Designing a nanobody against an ArsR family regulator

How do you cover a protein surface that is part oily and part polar? The site on this ArsR family transcriptional regulator from Pseudomonadota sets tryptophans, leucines and alanines among charged and polar groups, spread over helices and loops. A binder has to shield the oily parts from water while leaving partners for any polar atoms it buries.

Target sequence: MDAFSIQKARREQTRWRVLCWLDAHRPERMTDLALLALVQTLYQDATIHELQRELDYLADRNLLSIKRKGERWAMRLTYQGVDIVEYTVPCPDGIGRPKNPA

Starting nanobody sequence: EVQLVESGGGLVQPGGSLRLSCAASGGTSSERIWGWFRQAPGKEREFVAAINADEGTTAYADSVKGRFTISADNSKNTAYLQMNSLKPEDTAVYYCAKENRRGGLDWGQGTLVTVSS

In silico complex, binder last:
């Protein structure tokens, strides 16, 4: 697998895992620092800036909302994000949702 | 499908230690991430620690670094949280979490840790 494919898979997996972790944490918001710690169990070298790029990607598509207080971010799923995680709607390209929920 | 049972909570004096355990039943070996979260009275649930059980990669909240150690044993389908140098602010219900097949988390019911004189 070439480097481009590895980076693409990493972005898509990060996006999916973030949605899943936010879903498991509902109704409370999860901070970007807590999400980073979880991402680092998958990708040890993940940085806060890398994560924040993926959070912006998801927010731009209205799958989560971001509350920004200075450099600290707190995220919660939107209704549309919940639909993705619950498999009630098709998954957009760019998110690594497994084809079958179980 | 996956059931998680926490144990090891209790009352301990400041500076003391406790070891929490979380045994999972069900699931497969492909779900490798474990986590511990906690919720103090009147506060929101917060992240404590996580581990990728296959690679041994760990992450900790700043408030517990150097005092808490997460570990996992795949053969027993169990995770542990060793808590040393406990402080009154560590008082909380501690929740075990484990990765499910979708990449999300399943939760245990929690175990209470009280740190008080």
């Amino acid at each position: 697998m070439d480097a481009f494919s590895i980076q693409k898979a990493r972005r898509e997996q990060t996006r999916w895992r973030v949605l899943c972790w936010l879903d498991a944490h509902r109704p409370e918001r999860m901070t970007d620092l807590a999400l980073l710690a979880l991402v680092q169990t998958l990708y040890q070298d993940a940085t806060i800036h890398e994560l924040q790029r993926e959070l912006d990607y998801l927010a731009d598509r209205n799958l989560l909302s971001i509350k920004r207080k200075g450099e600290r971010w707190a995220m919660r799923l939107t209704y549309q994000g919940v639909d993705i995680v619950e498999y009630t709607v098709p998954c957009p390209d760019g998110i690594g949702r497994p084809k079958n929920p179980a | 499908e996956v059931q998680l049972v926490e144990s090891g909570g209790g009352l301990v004096q400041p500076g003391g230690s406790l070891r929490l355990s979380c045994a999972a039943s069900g699931g497969t070996s492909s779900e490798r991430i474990w986590g511990w979260f906690r919720q103090a009275p009147g506060k929101e649930r917060e992240f404590v620690a996580a581990i990728n059980a296959d690679e041994g990669t760990t992450a900790y909240a700043d408030s517990v670094k150097g005092r808490f150690t997460i570990s996992a044993d795949n053969s027993k389908n169990t995770a542990y949280l060793q808590m040393n140098s406990l402080k009154p602010e560590d008082t909380a219900v501690y929740y075990c979490a484990k990765e499910n097949r979708r990449g999300g988390l399943d939760w245990g019911q929690g175990t209470l840790v009280t740190v008080s004189s």

The structures and binding effects described here, however plausible, are computed and not measured. Residues are numbered sequentially along each chain, without an antibody numbering scheme.

The starting nanobody touches the target with its framework and all three binding loops, CDR1, CDR2 and CDR3. Every mutation is in the nanobody, and each variant is made from and compared with the current lead, which at first is this starting design.

How would you rate Arg101Lys: helpful, harmful or neutral? Prediction: neutral. Neither side chain makes a steady contact with the target from this CDR3 position. The mutation keeps a long, positively charged residue and seems to give the interface little to respond to. Arg101 stays.

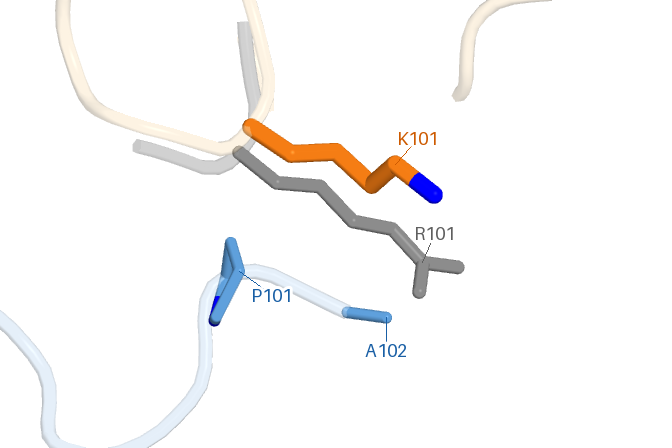
Arg101Lys near the target's Pro101 and Ala102, with the old side chain in gray, the new one in orange and target residues in blue. These views use one predicted model apiece and draw its polar contacts as dashes; only those that persist from model to model count as bonds in the text.

Would Thr57Pro hurt the binder's grip on the target? Prediction: no, binding should hold about steady. In CDR2, Thr57 rests against the target's Thr41 and Gln44, while proline keeps only the Gln44 contact. Elsewhere, the binder's Arg45 gains a backbone hydrogen bond to target His25, and its Leu105 reaches target Ala24. These small changes may cancel out, and the lead is unchanged.

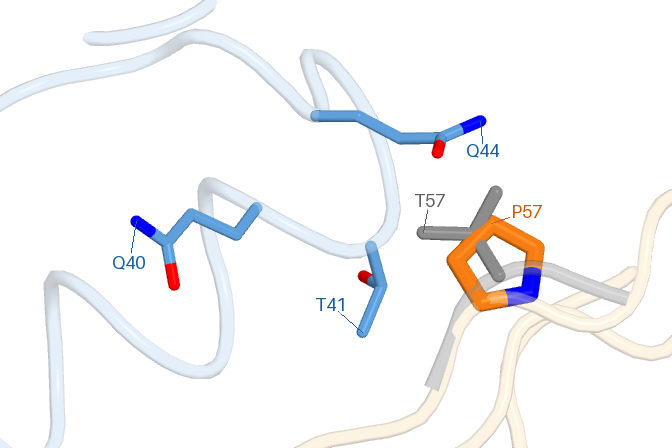
Thr57Pro with the target's Gln40, Thr41 and Gln44.

If the Ile51Phe variant were made, would it lose grip? Prediction: yes, its grip would loosen. Ile51 in CDR2 only grazes the target's Thr41, and phenylalanine makes no lasting contact. New contacts appear elsewhere, including a hydrogen bond from binder Thr57 to the backbone of target Thr41, so the contacts do not explain the decline. The ring may disturb the nanobody's own packing. Ile51 is kept.

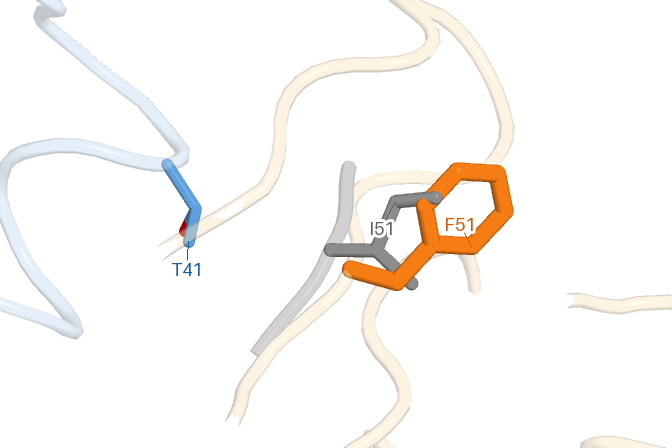
Ile51Phe beside the target's Thr41.

Is binding impaired by Leu105Tyr? Prediction: yes, severely. Leu105 in CDR3 lies against the target's Trp21, a natural pairing of hydrophobic surfaces. With tyrosine, the complex can no longer be modelled reliably. One possibility is that the hydroxyl, which is costly to bury without a partner, does not suit this oily spot. The mutation is dropped.

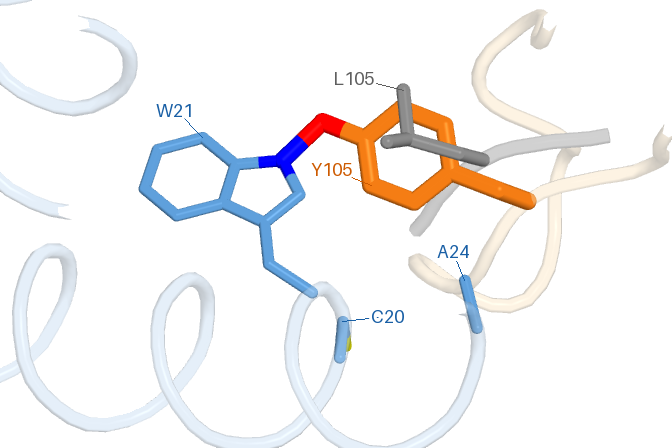
Leu105Tyr with the target's Cys20, Trp21 and Ala24.

Relative to the current lead, is Arg102Tyr a tighter or a looser binder? Prediction: much looser. The backbone of Arg102 in CDR3 hydrogen-bonds to the target's Trp16, and the residue also bonds to the backbone of target Val85 and leans on target Pro101. The tyrosine variant finds no dependable binding position. A rigid ring may be unable to follow the path of a slender, flexible side chain. Arg102 remains.

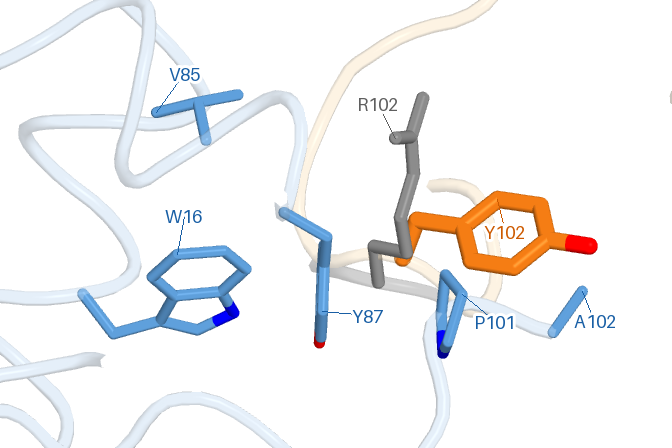
Arg102Tyr laid onto the earlier design's pose, with the target's Trp16, Val85, Tyr87, Pro101 and Ala102.

Does Ile51Pro help, hurt or do neither? Prediction: it hurts badly. Isoleucine's light touch on target Thr41 is little to lose, yet the variant's placement becomes uncertain. Proline restricts the backbone and removes its NH donor, which could distort the start of CDR2. Together with the phenylalanine result, this suggests that Ile51 matters mainly as structural support, and it stays.

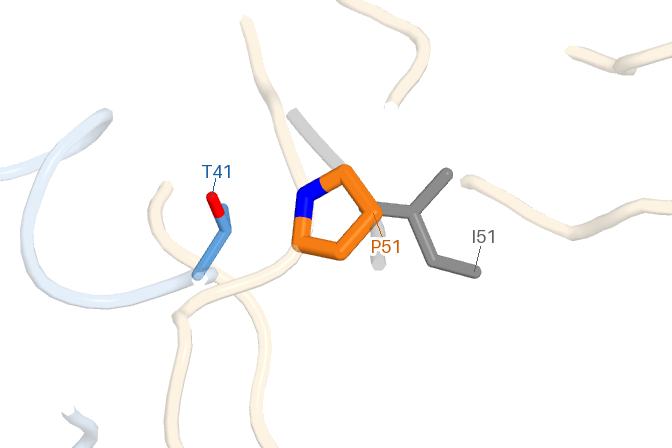
Ile51Pro superimposed on the earlier design's pose, next to the target's Thr41.

Would Asn52Ile weaken the binder's hold? Prediction: yes, greatly. Asn52 in CDR2 sits against the target's Thr41 and hydrogen-bonds to its backbone. Isoleucine is similar in size but has no polar side-chain atoms, and no convincing complex emerges with it. Losing that hydrogen bond is a likely cause, so the lead keeps its asparagine.

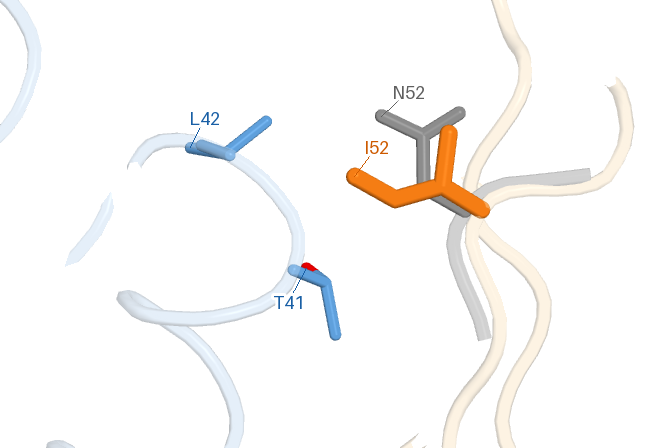
Asn52Ile with the target's Thr41 and Leu42.

If Leu105Ile were made, would the nanobody lose grip? Prediction: yes, its grip would loosen sharply. The leucine that covers target Trp21 gives way to its own isomer, yet the model cannot settle on a bound arrangement. Isoleucine branches right next to the backbone, which may crowd the loop or misdirect the side chain. Hydrophobicity alone appears insufficient here, and the variant is set aside.

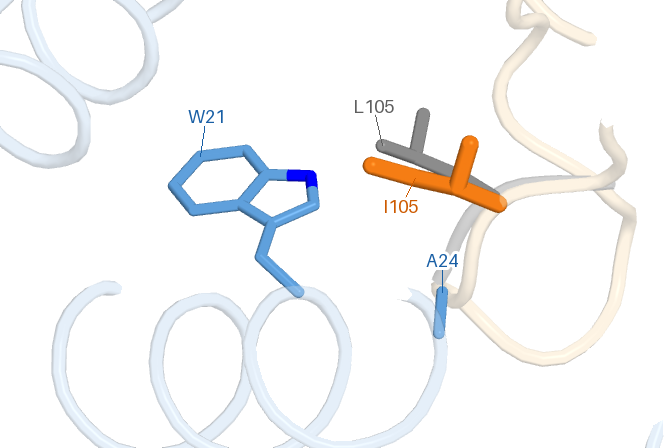
Leu105Ile with the target's Trp21 and Ala24.

Does Gly104Pro impair binding? Prediction: yes, heavily. Gly104 in CDR3 just brushes the target's Cys20 and Trp21, and the proline variant has no well-defined fit. Glycine allows backbone angles that proline forbids, so the mutation probably reshapes a stretch of loop whose neighboring residues both touch target Trp21. Gly104 is retained.

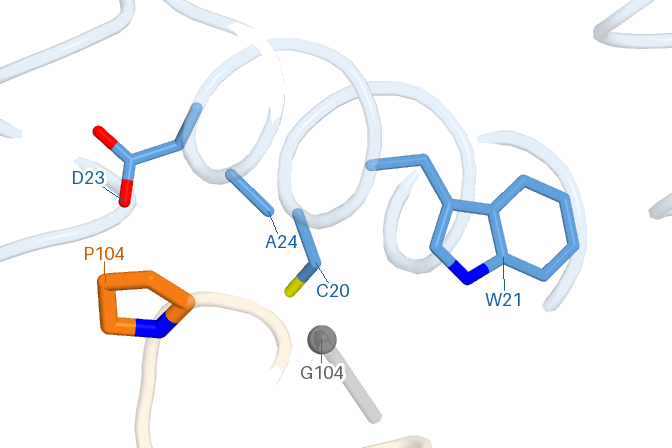
Gly104Pro laid onto the earlier design's pose, with the target's Cys20, Trp21, Asp23 and Ala24.

Is Ala59Asp a tighter or a looser binder than the current lead? Prediction: far looser. Ala59 in CDR2 meets the target's Ala37, one small nonpolar side chain against another. With aspartate there is no trustworthy model of the complex. It plausibly forces extra bulk and a charge against a surface that cannot compensate for either. Ala59 stays.

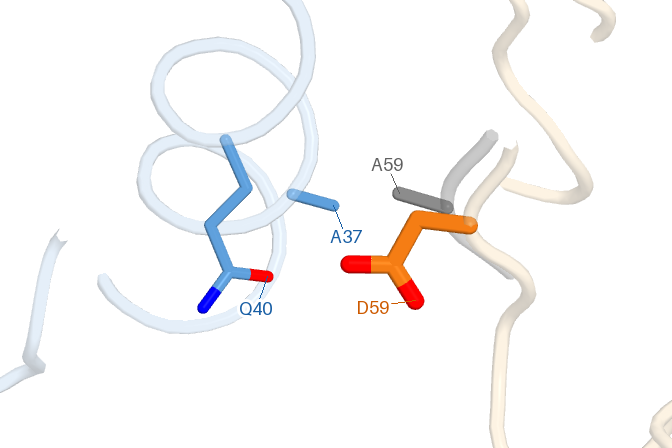
Ala59Asp with the target's Ala37 and Gln40.

How would you rate Glu99Asn: helpful, harmful or neutral? Prediction: helpful. Glu99 in CDR3 forms a salt bridge with the target's Arg17, whereas asparagine hardly reaches it. However, the binder's Glu31 in CDR1 takes over the salt bridge, and its Arg101 gains a contact with target Ala102. The arginine may be better served from CDR1, with a smaller, neutral residue at position 99. This variant becomes the current lead.

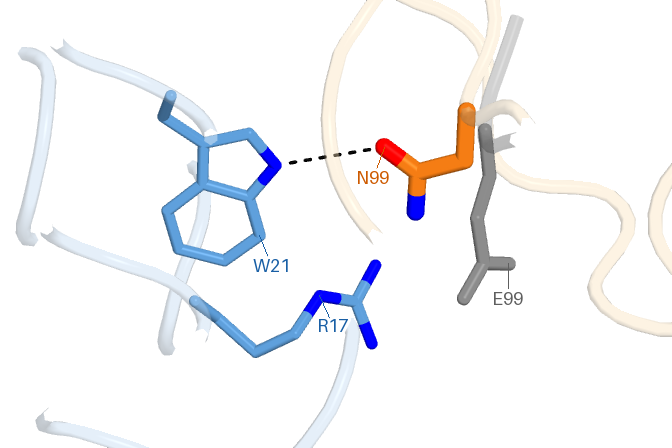
Glu99Asn with the target's Arg17 and Trp21.

Would Gly103Arg hurt the binder's grip? Prediction: yes, it would weaken binding. In the current lead, the backbone of Gly103 in CDR3 hydrogen-bonds to the target's Arg17 and Trp21. Arginine loses both bonds and only skims target Cys20 and Ala24. The backbone bond to target Trp16 shifts from binder Arg102 to binder Arg101, which leaves target Ala102 and ends up near the like charge of target Arg17. The loop seems to need glycine to lie this close, so Gly103 is kept.

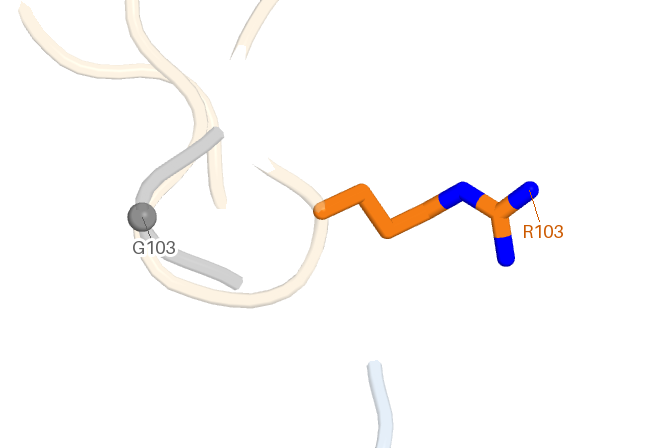
Gly103Arg with the old binder laid onto the new pose, where no target residue is near enough to be drawn.

If the Asn52Val variant were made, would it lose grip? Prediction: yes, by a wide margin. Like isoleucine, valine cannot reproduce the hydrogen bond from Asn52 to the backbone of target Thr41, and it too leaves the binding mode unresolved. Both replacements are nonpolar and branch near the backbone, so polarity, shape or both could be responsible. Asn52 remains.

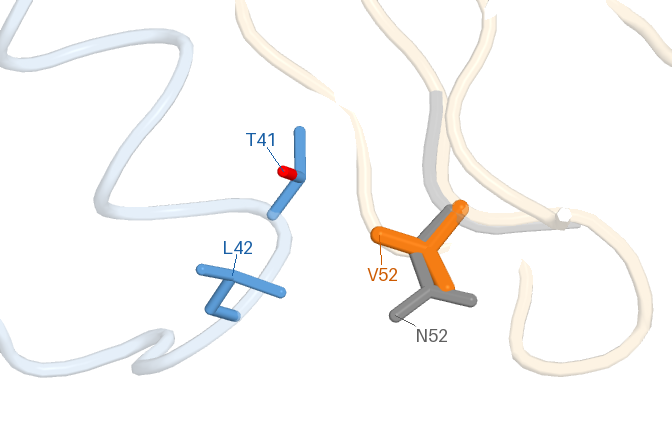
Asn52Val superimposed on the earlier design's pose, with the target's Thr41 and Leu42.

Is binding impaired by Arg102Tyr now that the lead carries Asn99? Prediction: yes, impaired, though less drastically than before. In this lead, Arg102 makes only its backbone hydrogen bond to the target's Trp16. Tyrosine preserves that bond and adds contact with target Ala102, so the contacts alone do not account for the loss. The stiff ring may again be an awkward fit, and it is not adopted.

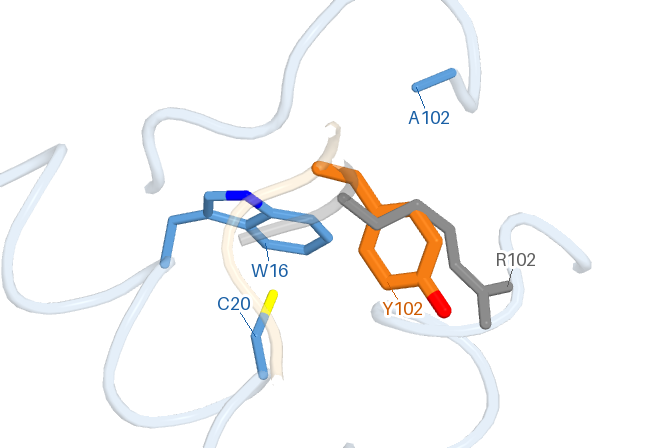
Arg102Tyr with the target's Trp16, Cys20 and Ala102.

Relative to the current lead, is Arg102Gln tighter or looser? Prediction: tighter. Glutamine keeps the backbone bond to the target's Trp16 and nestles against target Trp16, Pro101 and Ala102. It also hydrogen-bonds to target Tyr87 and to the backbone of target Ala102, although binder Arg101 loses its contact with that alanine. A compact, flexible amide that can both donate and accept hydrogen bonds seems to suit this corner better than arginine or tyrosine. The current lead now carries Glu99Asn+Arg102Gln.

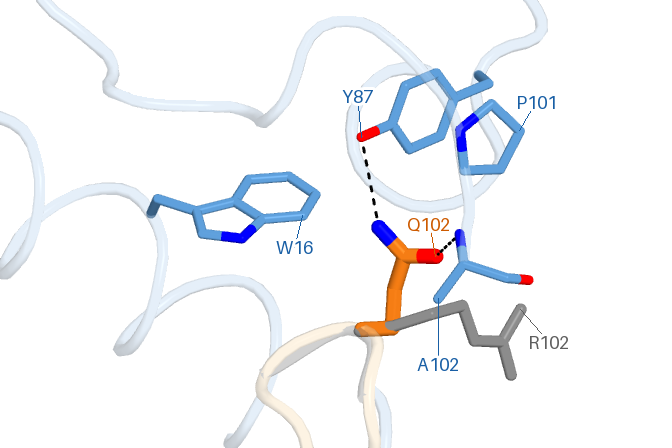
Arg102Gln with the target's Trp16, Tyr87, Pro101 and Ala102.

Does Leu105Phe help, hurt or do neither? Prediction: it helps. Where leucine contacts only the target's Trp21, phenylalanine spans Trp21 and Leu38, and the binder's framework Glu44 also comes to rest against target Glu28. The ring probably fills more of the hydrophobic patch while avoiding both isoleucine's early branch and tyrosine's hydroxyl. Those two were tried before positions 99 and 102 changed, so the comparison is imperfect. Phe105 joins the current lead.

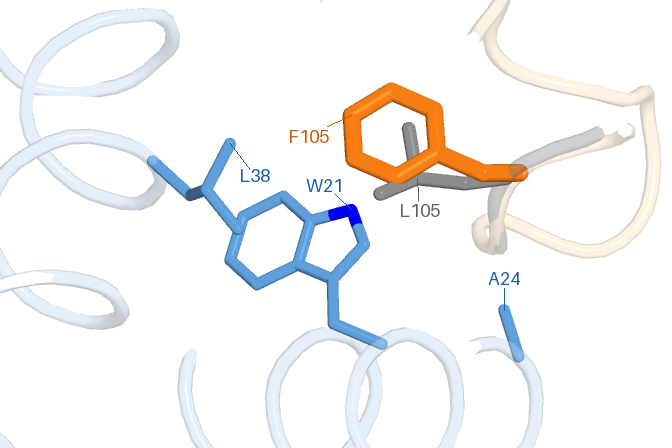
Leu105Phe with the target's Trp21, Ala24 and Leu38.

Would Ala50Ser hurt the binder's grip? Prediction: yes, it would weaken binding dramatically. Ala50 in CDR2 makes only glancing contact with the target's Leu38 and Thr41, and the serine variant cannot be placed with any assurance. Such faint contacts do not explain so large an effect, though a hydroxyl may be unwelcome in a sheltered, largely nonpolar spot. Ala50 is kept.

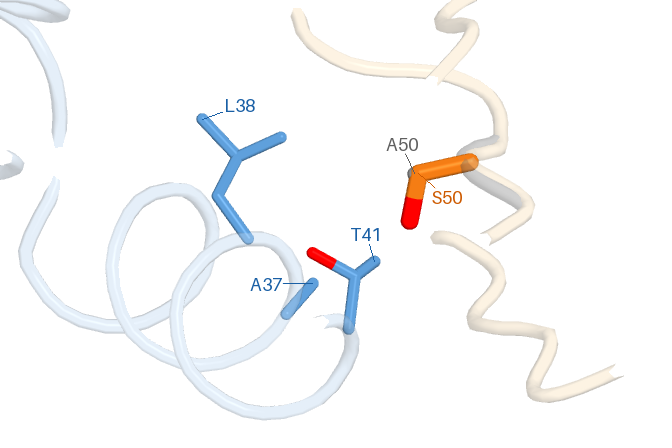
Ala50Ser laid onto the earlier design's pose, with the target's Ala37, Leu38 and Thr41.

The best design overall is Glu99Asn+Arg102Gln+Leu105Phe, with all three mutations in CDR3. It is predicted to bind far better than the starting nanobody, and its interface is modelled with confidence.

Final nanobody sequence: EVQLVESGGGLVQPGGSLRLSCAASGGTSSERIWGWFRQAPGKEREFVAAINADEGTTAYADSVKGRFTISADNSKNTAYLQMNSLKPEDTAVYYCAKNNRQGGFDWGQGTLVTVSS

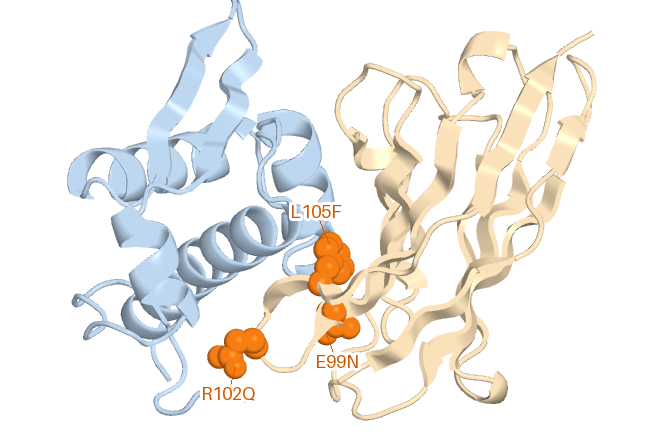
The whole final complex, with the target in pale blue, the binder in pale orange and the side chains that differ from the start as orange spheres.

So what does this target want from a binder? In CDR3, the predictions favor phenylalanine at position 105 to cover the target's Trp21 and Leu38, and glutamine at 102 to engage target Trp16, Tyr87, Pro101 and Ala102. Between them they favor glycines, with the backbone of Gly103 bonding to target Arg17 and Trp21. They also favor neutral asparagine at 99, with the binder's Glu31 supplying the negative charge for target Arg17.

In CDR2, the predictions favor Asn52 for its bond to the backbone of target Thr41, Ile51 as likely support, and small nonpolar residues at 50 and 59. Positions 57 and 101 each tolerate the one replacement tried. The rest of the modelled interface comes from residues that were never varied. Binder Ile33 covers target Thr41 and Leu42, Phe37 covers target His25 and Met30, Phe47 covers target Ala34 and Ala37, and Trp107 covers target Ala24, while binder Gln39 and Arg45 hydrogen-bond to target Glu28.

The predictions disfavor proline at binder positions 51 and 104, bulkier residues at 51 and 103, tyrosine at 102 and 105, valine or isoleucine at 52, and isoleucine at 105. They also argue against a hydroxyl at 50 or a negative charge at 59, where the binder faces the target's largely nonpolar helical surface.